Student: The target is beta-2-microglobulin from Xenopus laevis: ESNISPPVVKVYTAEPVDFGKTNEVICYVYNYHPPRLEMRLEKNGVEIPDCKQTDPSFQHNWKYYTTKSTHVHIDKGDKVECVVSHNGNPSKKYRLDIF

The starting binder is an antibody Fv: VH: QVQLVQSGAEVKKPGASVKVSCKASGYFLRFLGINWMRQAPGQGLEWMGWIVIVVEEPTYADKFQGRVTFTLDTSISTAYMELSRLRSDDTAVYYCARGSLDFPGGPDYWGQGTLVTVSS VL: DVVMTQSPLSLPVTLGQPASISCRSSQSLLSSYGNNYLHWYLQKPGQSPQLLIYLASNRFSGVPDRFSGSGSGTDFTLKISRVEAEDVGVYYCMQVFQPPLTFGQGTKLEIK

Predicted complex (target, then binder):
Amino acid sequence: ESNISPPVVKVYTAEPVDFGKTNEVICYVYNYHPPRLEMRLEKNGVEIPDCKQTDPSFQHNWKYYTTKSTHVHIDKGDKVECVVSHNGNPSKKYRLDIF
Amino acid sequence: QVQLVQSGAEVKKPGASVKVSCKASGYFLRFLGINWMRQAPGQGLEWMGWIVIVVEEPTYADKFQGRVTFTLDTSISTAYMELSRLRSDDTAVYYCARGSLDFPGGPDYWGQGTLVTVSS
Amino acid sequence: DVVMTQSPLSLPVTLGQPASISCRSSQSLLSSYGNNYLHWYLQKPGQSPQLLIYLASNRFSGVPDRFSGSGSGTDFTLKISRVEAEDVGVYYCMQVFQPPLTFGQGTKLEIK
């Protein structure tokens, strides 16, 4: 427990955002230890079901990485967030930067 | 269809550096990362490291730490590997390969390879 | 580093017959989530390696169903139910459990 490393989170899309279109949204979570992590993707506060998620995998220096992704229809004004809870701590929300 | 196209063969002298390019089809952020491998003539495969594209963070195998650099130019969907202080035992085919978002770690689609020959 | 050991290193096979290649790791590749972090590749003569099997048992896109992978922990097997001429080349296992990622020595499959 003395060697806890909090996650770093990047939320992005596989293609440039084009409103009114479906895109692949990716939440990349890395640099964390221990590998106890919960994450979800939300659109406008509602969890997106059936996302793909990889197991926590070794990065280096006993730190881990995980990806979670899904296809999302993105319209102007939509809020897309990755919600991450590490090691039982309260979750934090990370917003997809749409510009 | 995922394609990775590498730069052409190079002949170098000991002590020089080489920079191999790896151009991906389509938008680069579809990939988690780019792996780099090499294969000496008649020998097996050796992983040199990877670079995670969204954060541009490389990880190098210890054997190459200090001699290899991975870089990206995301505007043209191209990854680069530069190996310095070349020795004759660096003669090999160098490969780039896509790191998938769907499963961890290893490469799925490979470039065609770039032969680097180091001779005096 | 995780050491990957393949056997046999040379595998002559009669067309239409089965083939089996073994791969052992110096430590377990099984995650606490139940996945085995091992991939299989084929390098045909004069070509780049191509992915056959990911996470020990999953066939990659476009790979014929005569290829199958099995095993867990430290012992893994690639099987070809009926060898075809196009299967000639060098087969590699690769651990993707932790960096540095490492390959086995290769198994050269030849038609006799």
């Amino acid at each position: 427990e003395s060697n806890i490393s909090p996650p770093v989170v990047k939320v992005y899309t596989a293609e440039p955002v084009d409103f009114g279109k479906t895109n692949e949204v990716i939440c990349y979570v890395y640099n964390y230890h221990p590998p106890r992590l919960e994450m979800r993707l939300e659109k406008n506060g509602v969890e997106i079901p059936d996302c793909k998620q990889t197991d926590p995998s070794f990065q280096h220096n006993w730190k881990y990485y995980t990806t979670k992704s899904t296809h999302v229809h993105i319209d102007k004004g939509d809020k897309v967030e990755c919600v991450v809870s590490h090691n039982g701590n309260p979750s934090k929300k990370y917003r997809l930067d749409i510009f | 269809q995922v394609q990775l196209v590498q730069s052409g063969a190079e002949v170098k002298k000991p002590g020089a550096s080489v920079k191999v390019s790896c151009k991906a089809s389509g938008y680069f952020l579809r990939f988690l990362g780019i792996n780099w491998m090499r294969q000496a003539p008649g020998q097996g495969l050796e992983w040199m490291g990877w670079i995670v594209i969204v954060v541009e963070e490389p990880t190098y195998a210890d054997k190459f730490q200090g001699r290899v650099t991975f870089t990206l130019d995301t505007s043209i969907s191209t990854a680069y590997m530069e190996l310095s202080r070349l020795r004759s035992d660096d003669t090999a085919v160098y490969y780039c390969a896509r790191g998938s978002l769907d499963f961890p770690g290893g490469p799925d689609y490979w470039g065609q390879g770039t032969l680097v020959t180091v001779s005096s | 580093d995780v050491v990957m050991t393949q056997s046999p290193l040379s595998l002559p096979v009669t067309l239409g017959q089965p083939a089996s290649i073994s791969c052992r790791s110096s430590q377990s590749l099984l995650s606490s989530y139940g996945n085995n972090y091992l991939h299989w590749y084929l390098q045909k003569p004069g070509q780049s390696p191509q992915l056959l099997i990911y996470l020990a048992s999953n066939r990659f896109s476009g790979v014929p169903d005569r290829f199958s992978g099995s095993g867990s922990g430290t012992d893994f097997t690639l099987k070809i139910s009926r060898v075809e001429a196009e299967d000639v080349g060098v087969y590699y296992c690769m651990q993707v459990f932790q960096p540095p990622l490492t390959f086995g020595q290769g198994t050269k499959l030849e038609i006799k």

Where do they meet?

Tutor: On a site made mostly of strands. VH covers target Y12, I26, Y28, Y30 and Y65, while VL meets the stretch from D55 to Q59. Structures and binding verdicts alike are computed here, not measured. Binder residues carry VH or VL, unprefixed residues are the target's, and numbering is sequential along each chain. Each design builds on the best so far, the parent sequence.

Student: VH Y27 lies against A14, E15 and P16, VH L32 against Y28 and T67, and VH V55 against K10, Y28 and Y30. What does VH Y27→M/L32→W/V55→W do?

Tutor: It is predicted to be very damaging. No reliable pose emerges, so new contacts are unknown. Two tryptophans may crowd Y28, but no mutation is isolated.

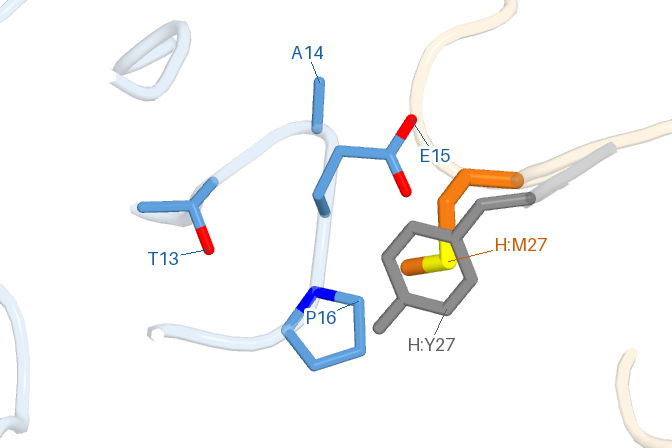
VH Y27→M, with the old side chain gray and the new orange, beside target T13, A14, E15 and P16 in blue. These views use one predicted model apiece and draw its polar contacts as dashes; the text counts only contacts that most of the models share.

Student: VH L29 touches Y12, while in CDR-L1, VL N35 and VL Y37 hydrogen-bond to D55 and S57 respectively. How about VH L29→R with VL N35→R/Y37→R?

Tutor: It scores level with the parent sequence, which stays. VH R29 keeps Y12 and reaches A14 and the T13 backbone. VL R35 forms a salt bridge with D55, and VL R37 bonds to S57 and the P56 backbone. Losses elsewhere, including VH L32 against T67, may offset these gains.

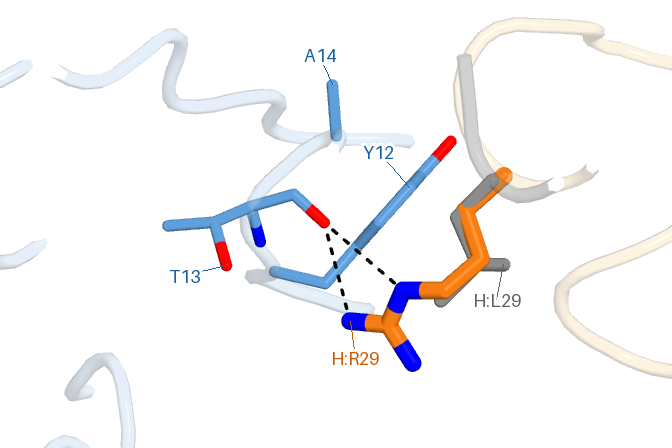
VH L29→R near target Y12, T13 and A14.

Student: And VH L29→F with VL N35→R/Y37→F, at those same positions?

Tutor: That scores far below the parent sequence, without a trustworthy pose. VL R35 is shared with the previous design, so suspicion falls on the phenylalanines. At VL 37, phenylalanine lacks a side-chain group to bond with S57.

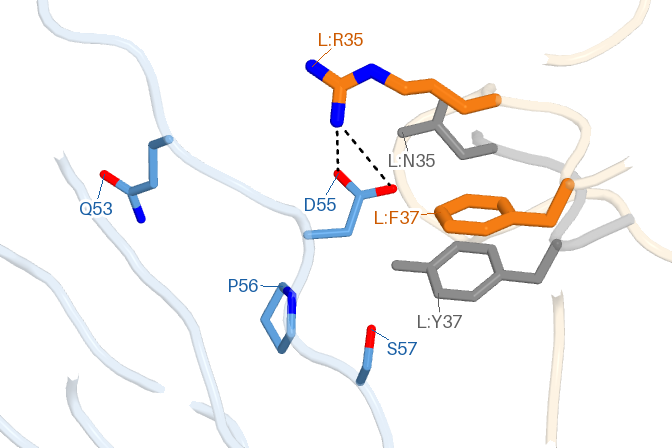
VL N35→R/Y37→F near target D55, P56 and S57.

Student: VH R30 touches A14 and pairs with E15, and VH P104 in CDR-H3 only grazes S57 and Y65. What of VH R30→S/P104→N?

Tutor: It is expected to hurt badly, and the binder cannot be placed with confidence. Losing both a salt bridge and proline's rigidity could be responsible, though no contacts confirm it.

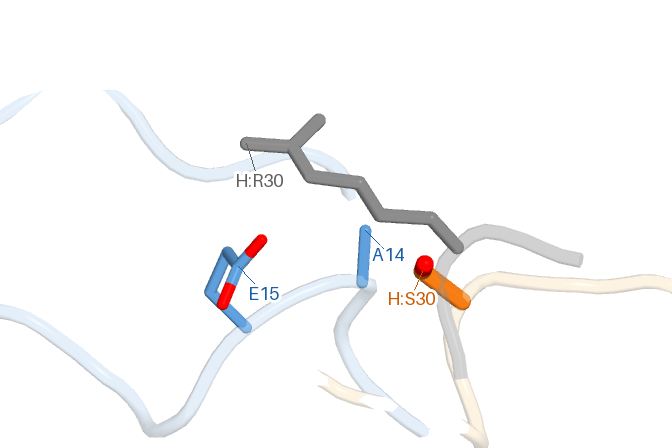
VH R30→S beside target A14 and E15.

Student: In CDR-H2, VH V54 rests on K10, Y12 and Y28, next to VH V55. What about VH V54→W/V55→F, with VL N35→Y replacing a partner of D55?

Tutor: This is expected to reduce affinity sharply. The pose is unresolved, but compact valines plausibly fit against the target's tyrosines where large rings cannot. The VL mutation may also contribute.

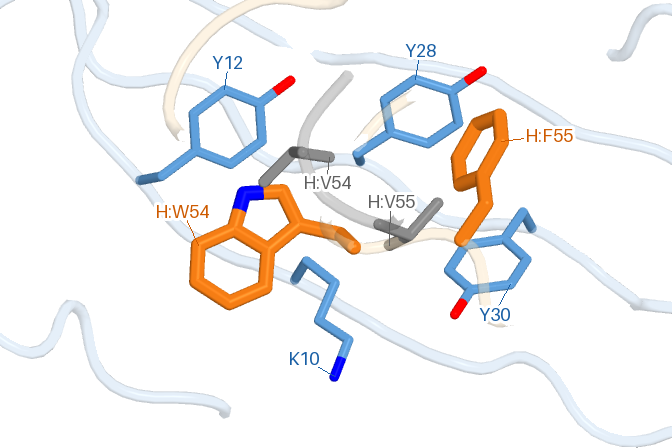
VH V54→W/V55→F near target K10, Y12, Y28 and Y30.

Student: VH E57 lies on Y30, VL P99 lies on F58 and Q59, and VH P104 makes little contact. How does VH E57→W/P104→N with VL P99→Q fare?

Tutor: It is predicted to be very harmful, with no dependable pose. Removing prolines from both CDR3 loops might loosen them, and the tryptophan might not fit.

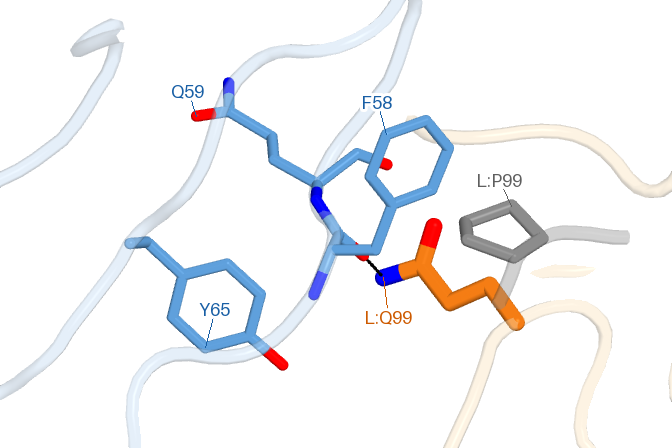
VL P99→Q near target F58, Q59 and Y65.

Student: VH T59 just brushes H60, and VL N35 bonds to D55. What happens with VH T59→G and VL N35→H?

Tutor: The pair is expected to hurt. Both new residues keep the old contacts, but VH W50 leaves Y65, and hydrogen bonds to T67 and S57 disappear. The cost seems indirect, perhaps through glycine's flexibility.

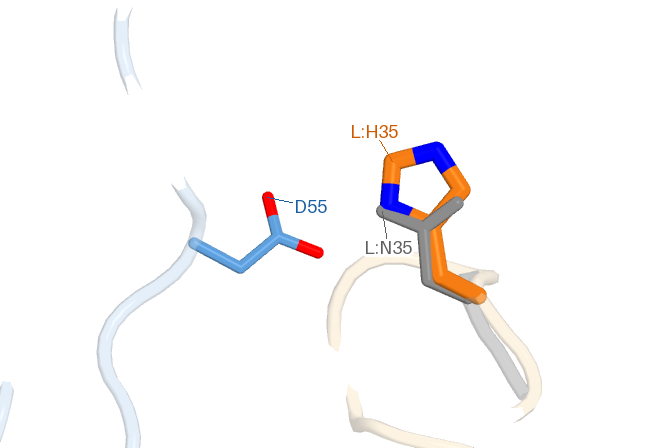
VL N35→H beside target D55.

Student: VH L101 touches I26 and bonds through its backbone to T67. With VH L29 on Y12 and VH V55 on K10, Y28 and Y30, what does VH L29→R/V55→I/L101→A do?

Tutor: It scores below the parent sequence. VH R29 still touches Y12, but VH I55 loses Y28. VH A101 keeps the backbone bond and loses I26, suggesting that a methyl group is too short for this hydrophobic contact.

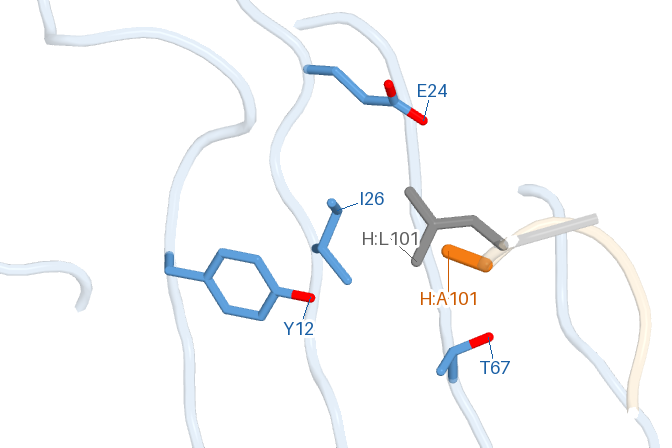
VH L101→A near target Y12, E24, I26 and T67.

Student: And VH L29→R/L101→V with VL N35→K, again changing partners of Y12, I26 and D55?

Tutor: That combination is predicted to be harmful. VH R29 and VH V101 preserve the old contacts, and VL K35 forms a salt bridge with D55. The explanation may lie elsewhere, since VH D102 loses its salt bridge to K52 and VH E57 leaves Y30.

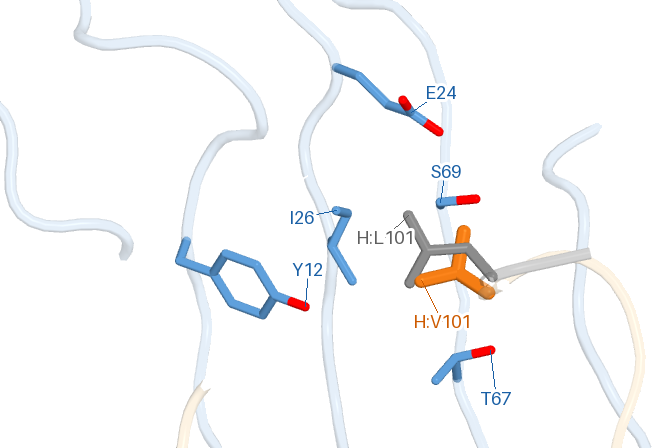
VH L101→V near target I26, T67 and S69.

Student: VL S31 scarcely reaches D55, to which VL N35 bonds. How about VL S31→N/N35→R?

Tutor: It is expected to enhance affinity and becomes the parent sequence. VL N31 hydrogen-bonds to D55, while VL R35 lies against it and forms a salt bridge. A donor and a positive charge around one carboxylate probably outweigh VL F97 losing F58. Arginine appears in earlier designs without a gain, so the credit belongs to the pair.

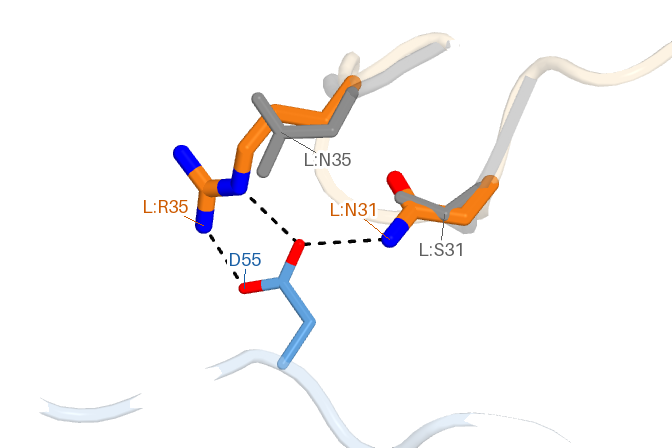
VL S31→N/N35→R beside target D55.

Student: VH G105 bonds through its backbone to Y65, VL R35 pairs with D55, and VL Y37 touches and bonds to S57. What of VH G105→H with VL R35→N/Y37→R?

Tutor: This is predicted to be damaging. VH H105 bonds to Y65 and the F58 backbone, and VL R37 to S57, but VL N35 offers D55 only a hydrogen bond. VL Q98 and VL P99 also lose their packing around F58. Those losses likely exceed the gains.

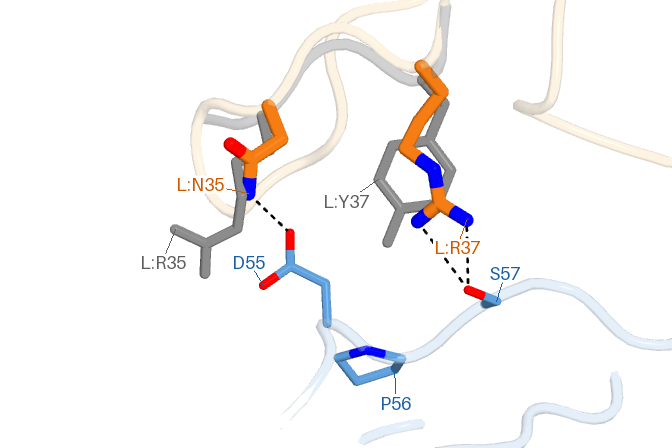
VL R35→N/Y37→R near target D55, P56 and S57.

Student: VH L29 sits on Y12, VH R30 engages A14 and E15, and VH L101 touches I26. What does VH L29→R/R30→S/L101→I give?

Tutor: It scores slightly above the parent sequence and replaces it. VH R29 keeps Y12 and VH I101 keeps I26, while VH S30 gives up the salt bridge and only grazes A14. The contacts do not explain the gain, but they suggest that pairing with E15 is dispensable here.

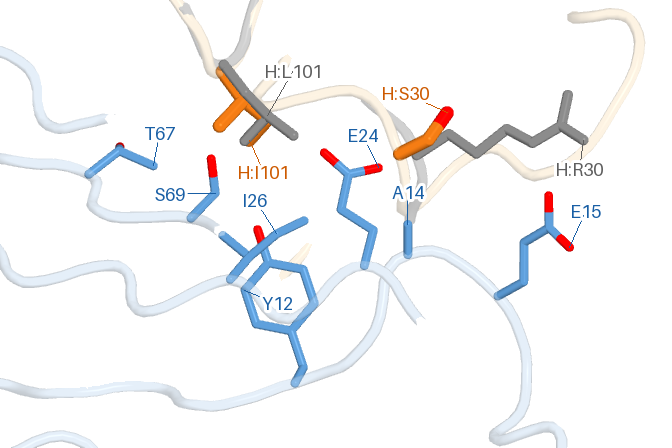
VH R30→S/L101→I near target A14, E15, I26 and T67.

Student: VH V55 still covers K10, Y28 and Y30, and VH P104 skims T54, S57 and Y65. How does VH V55→I/P104→N do?

Tutor: It is expected to reduce affinity greatly. VH I55 keeps its partners, and VH N104 bonds to S57 and Y65. However, VH I101 leaves I26, VH L32 leaves Y65, and VL Y37 loses its bond to S57. The asparagine may compete with that tyrosine and shift CDR-H3.

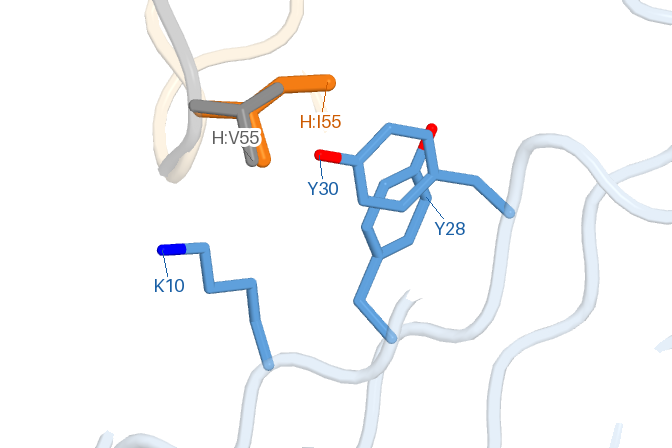
VH V55→I near target K10, Y28 and Y30.

Student: What about VH P104→N with VL Y37→R/L101→R? The proline makes glancing contacts, VL Y37 bonds to S57, and VL L101 in CDR-L3 has no stable target partner.

Tutor: This is predicted to be slightly advantageous, and all three mutations carry forward. VH N104 nestles against T54, S57 and Y65, bonding to each and to the D55 backbone. VL R37 holds S57, and VL R101 bonds to Y65. Earlier designs with this asparagine score poorly, so it may need one or both arginines to complete a polar network.

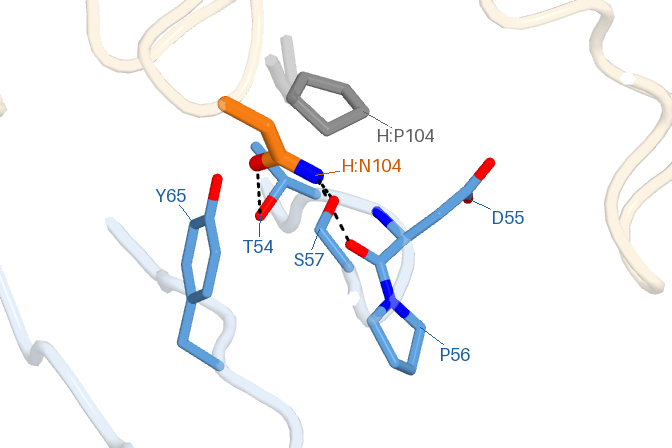
VH P104→N among target T54, D55, S57 and Y65.

Student: VL S32 has no lasting target contact, and VH V55 retains its usual partners. What does VH V55→I with VL S32→F do?

Tutor: It is predicted to be tolerated without a gain, so the parent sequence stays. VH I55 touches K10 and Y30 but not Y28. VL F32 finds no partner, which may be why its ring makes little difference.

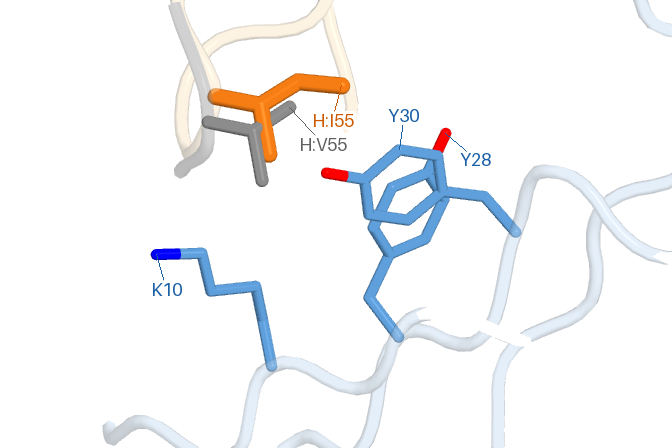
VH V55→I beside target K10, Y28 and Y30.

Student: Suppose VH V55→I comes with VL S32→F/V96→I, where VL V96 also lacks a steady contact?

Tutor: That scores about level and is not kept. VH I55 retains only Y30, and neither VL mutation engages the target. New bonds to the T13 and D55 backbones may compensate for the reduced packing.

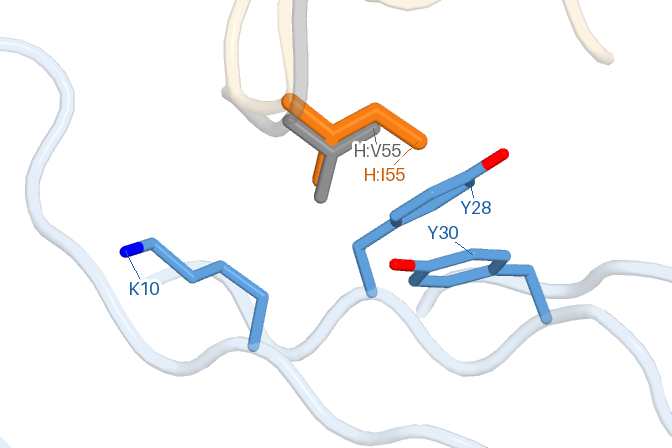
VH V55→I with target K10, Y28 and Y30.

Student: VH D102 pairs with K52, VH N104 holds its polar network, and VL P99 rests on F58 and Q59. How about VH D102→M/N104→K with VL P99→A?

Tutor: It is expected to hurt severely, and no credible pose remains. Methionine cannot form the salt bridge, lysine cannot both donate and accept as an amide does, and alanine offers less surface than proline. Any of these could matter.

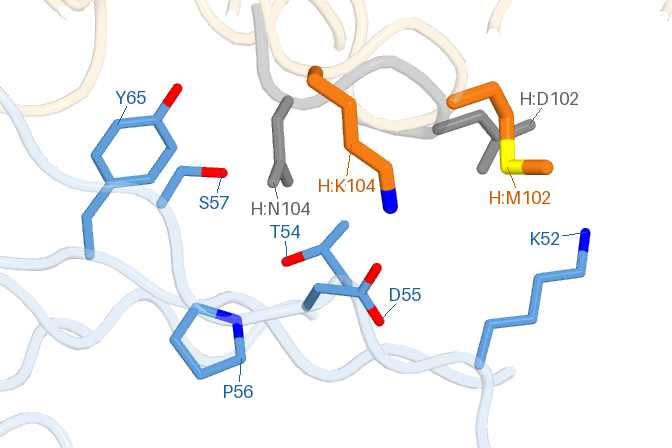
VH D102→M/N104→K near target K52, T54, S57 and Y65.

Student: VH R29 touches Y12, VH V52 touches Y28, and VH V55 spans K10, Y28 and Y30. What of VH R29→W/V52→L/V55→Y?

Tutor: It scores far below the parent sequence, with the pose uncertain. Every design with an aromatic residue at VH 55 fares badly, which suggests crowding, although other mutations always accompany it.

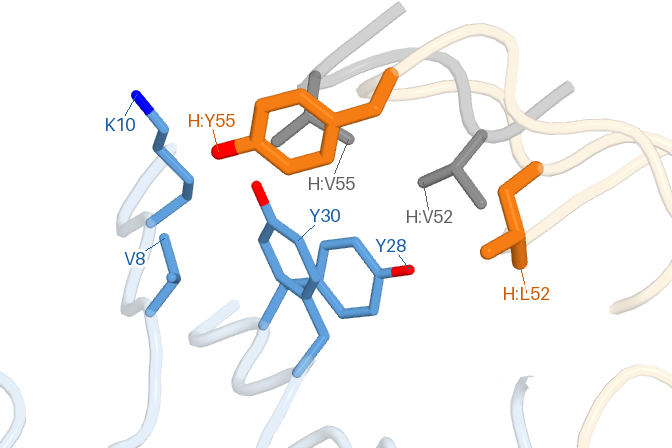
VH V52→L/V55→Y near target V8, K10, Y28 and Y30.

Student: And VH F28→L/V55→I, changing that same valine and a phenylalanine with no regular target contact?

Tutor: It is predicted to be harmless but no better, so the parent sequence stands. VH L28 stays out of contact, and VH I55 keeps K10, Y28 and Y30. There seems to be room for one extra carbon, with no evident reward.

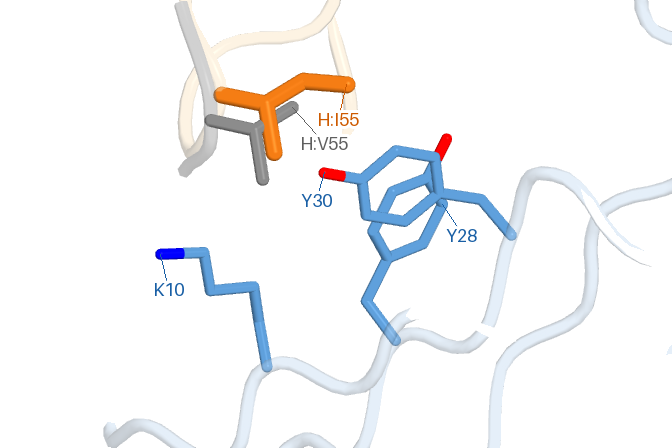
VH V55→I alongside target K10, Y28 and Y30.

Student: Which design is best overall?

Tutor: The one carrying VH L29→R/R30→S/L101→I/P104→N and VL S31→N/N35→R/Y37→R/L101→R. It scores far above the start, with a confidently predicted interface: VH: QVQLVQSGAEVKKPGASVKVSCKASGYFRSFLGINWMRQAPGQGLEWMGWIVIVVEEPTYADKFQGRVTFTLDTSISTAYMELSRLRSDDTAVYYCARGSIDFNGGPDYWGQGTLVTVSS VL: DVVMTQSPLSLPVTLGQPASISCRSSQSLLNSYGRNRLHWYLQKPGQSPQLLIYLASNRFSGVPDRFSGSGSGTDFTLKISRVEAEDVGVYYCMQVFQPPRTFGQGTKLEIK

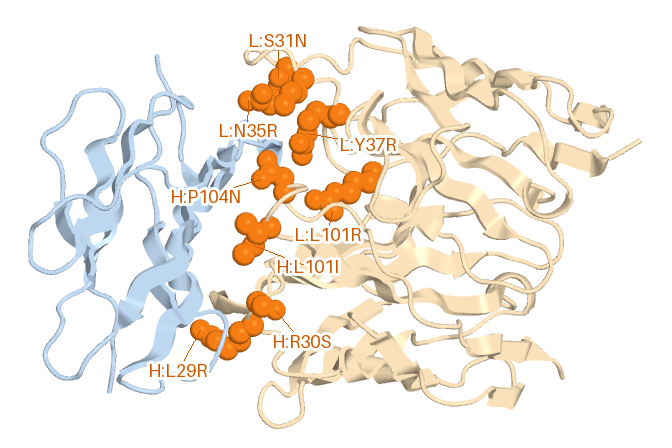
The final complex, with the target pale blue, the binder pale orange and side chains that differ from the start as orange spheres.

Student: What does this target want from a binder?

Tutor: The predictions favor compact hydrophobic side chains over its strands: VH L32 and the valines at VH 52, 54 and 55 around Y28, and VH I101 on I26. Rings serve elsewhere, with VH Y27 on the A14 to P16 loop, VH W50 on Y65, and VL F97 and VL P99 on F58.

From K52 to S57, they favor polar partners. VH D102 pairs with K52, VL N31 and VL R35 share D55, and VH N104 bonds to T54 and S57, with VL R37 on S57 and VL R101 on Y65. These gains come in groups, so the groups are best kept intact.

The predictions argue against bulky aromatics at VH 32, 54 and 55, shrinking VH 101, replacing VL P99, and introducing VH N104 without the accompanying arginines, though each warning rests on combined mutations. New polar bonds appear most useful when the packing on I26, Y28, F58 and Y65 survives.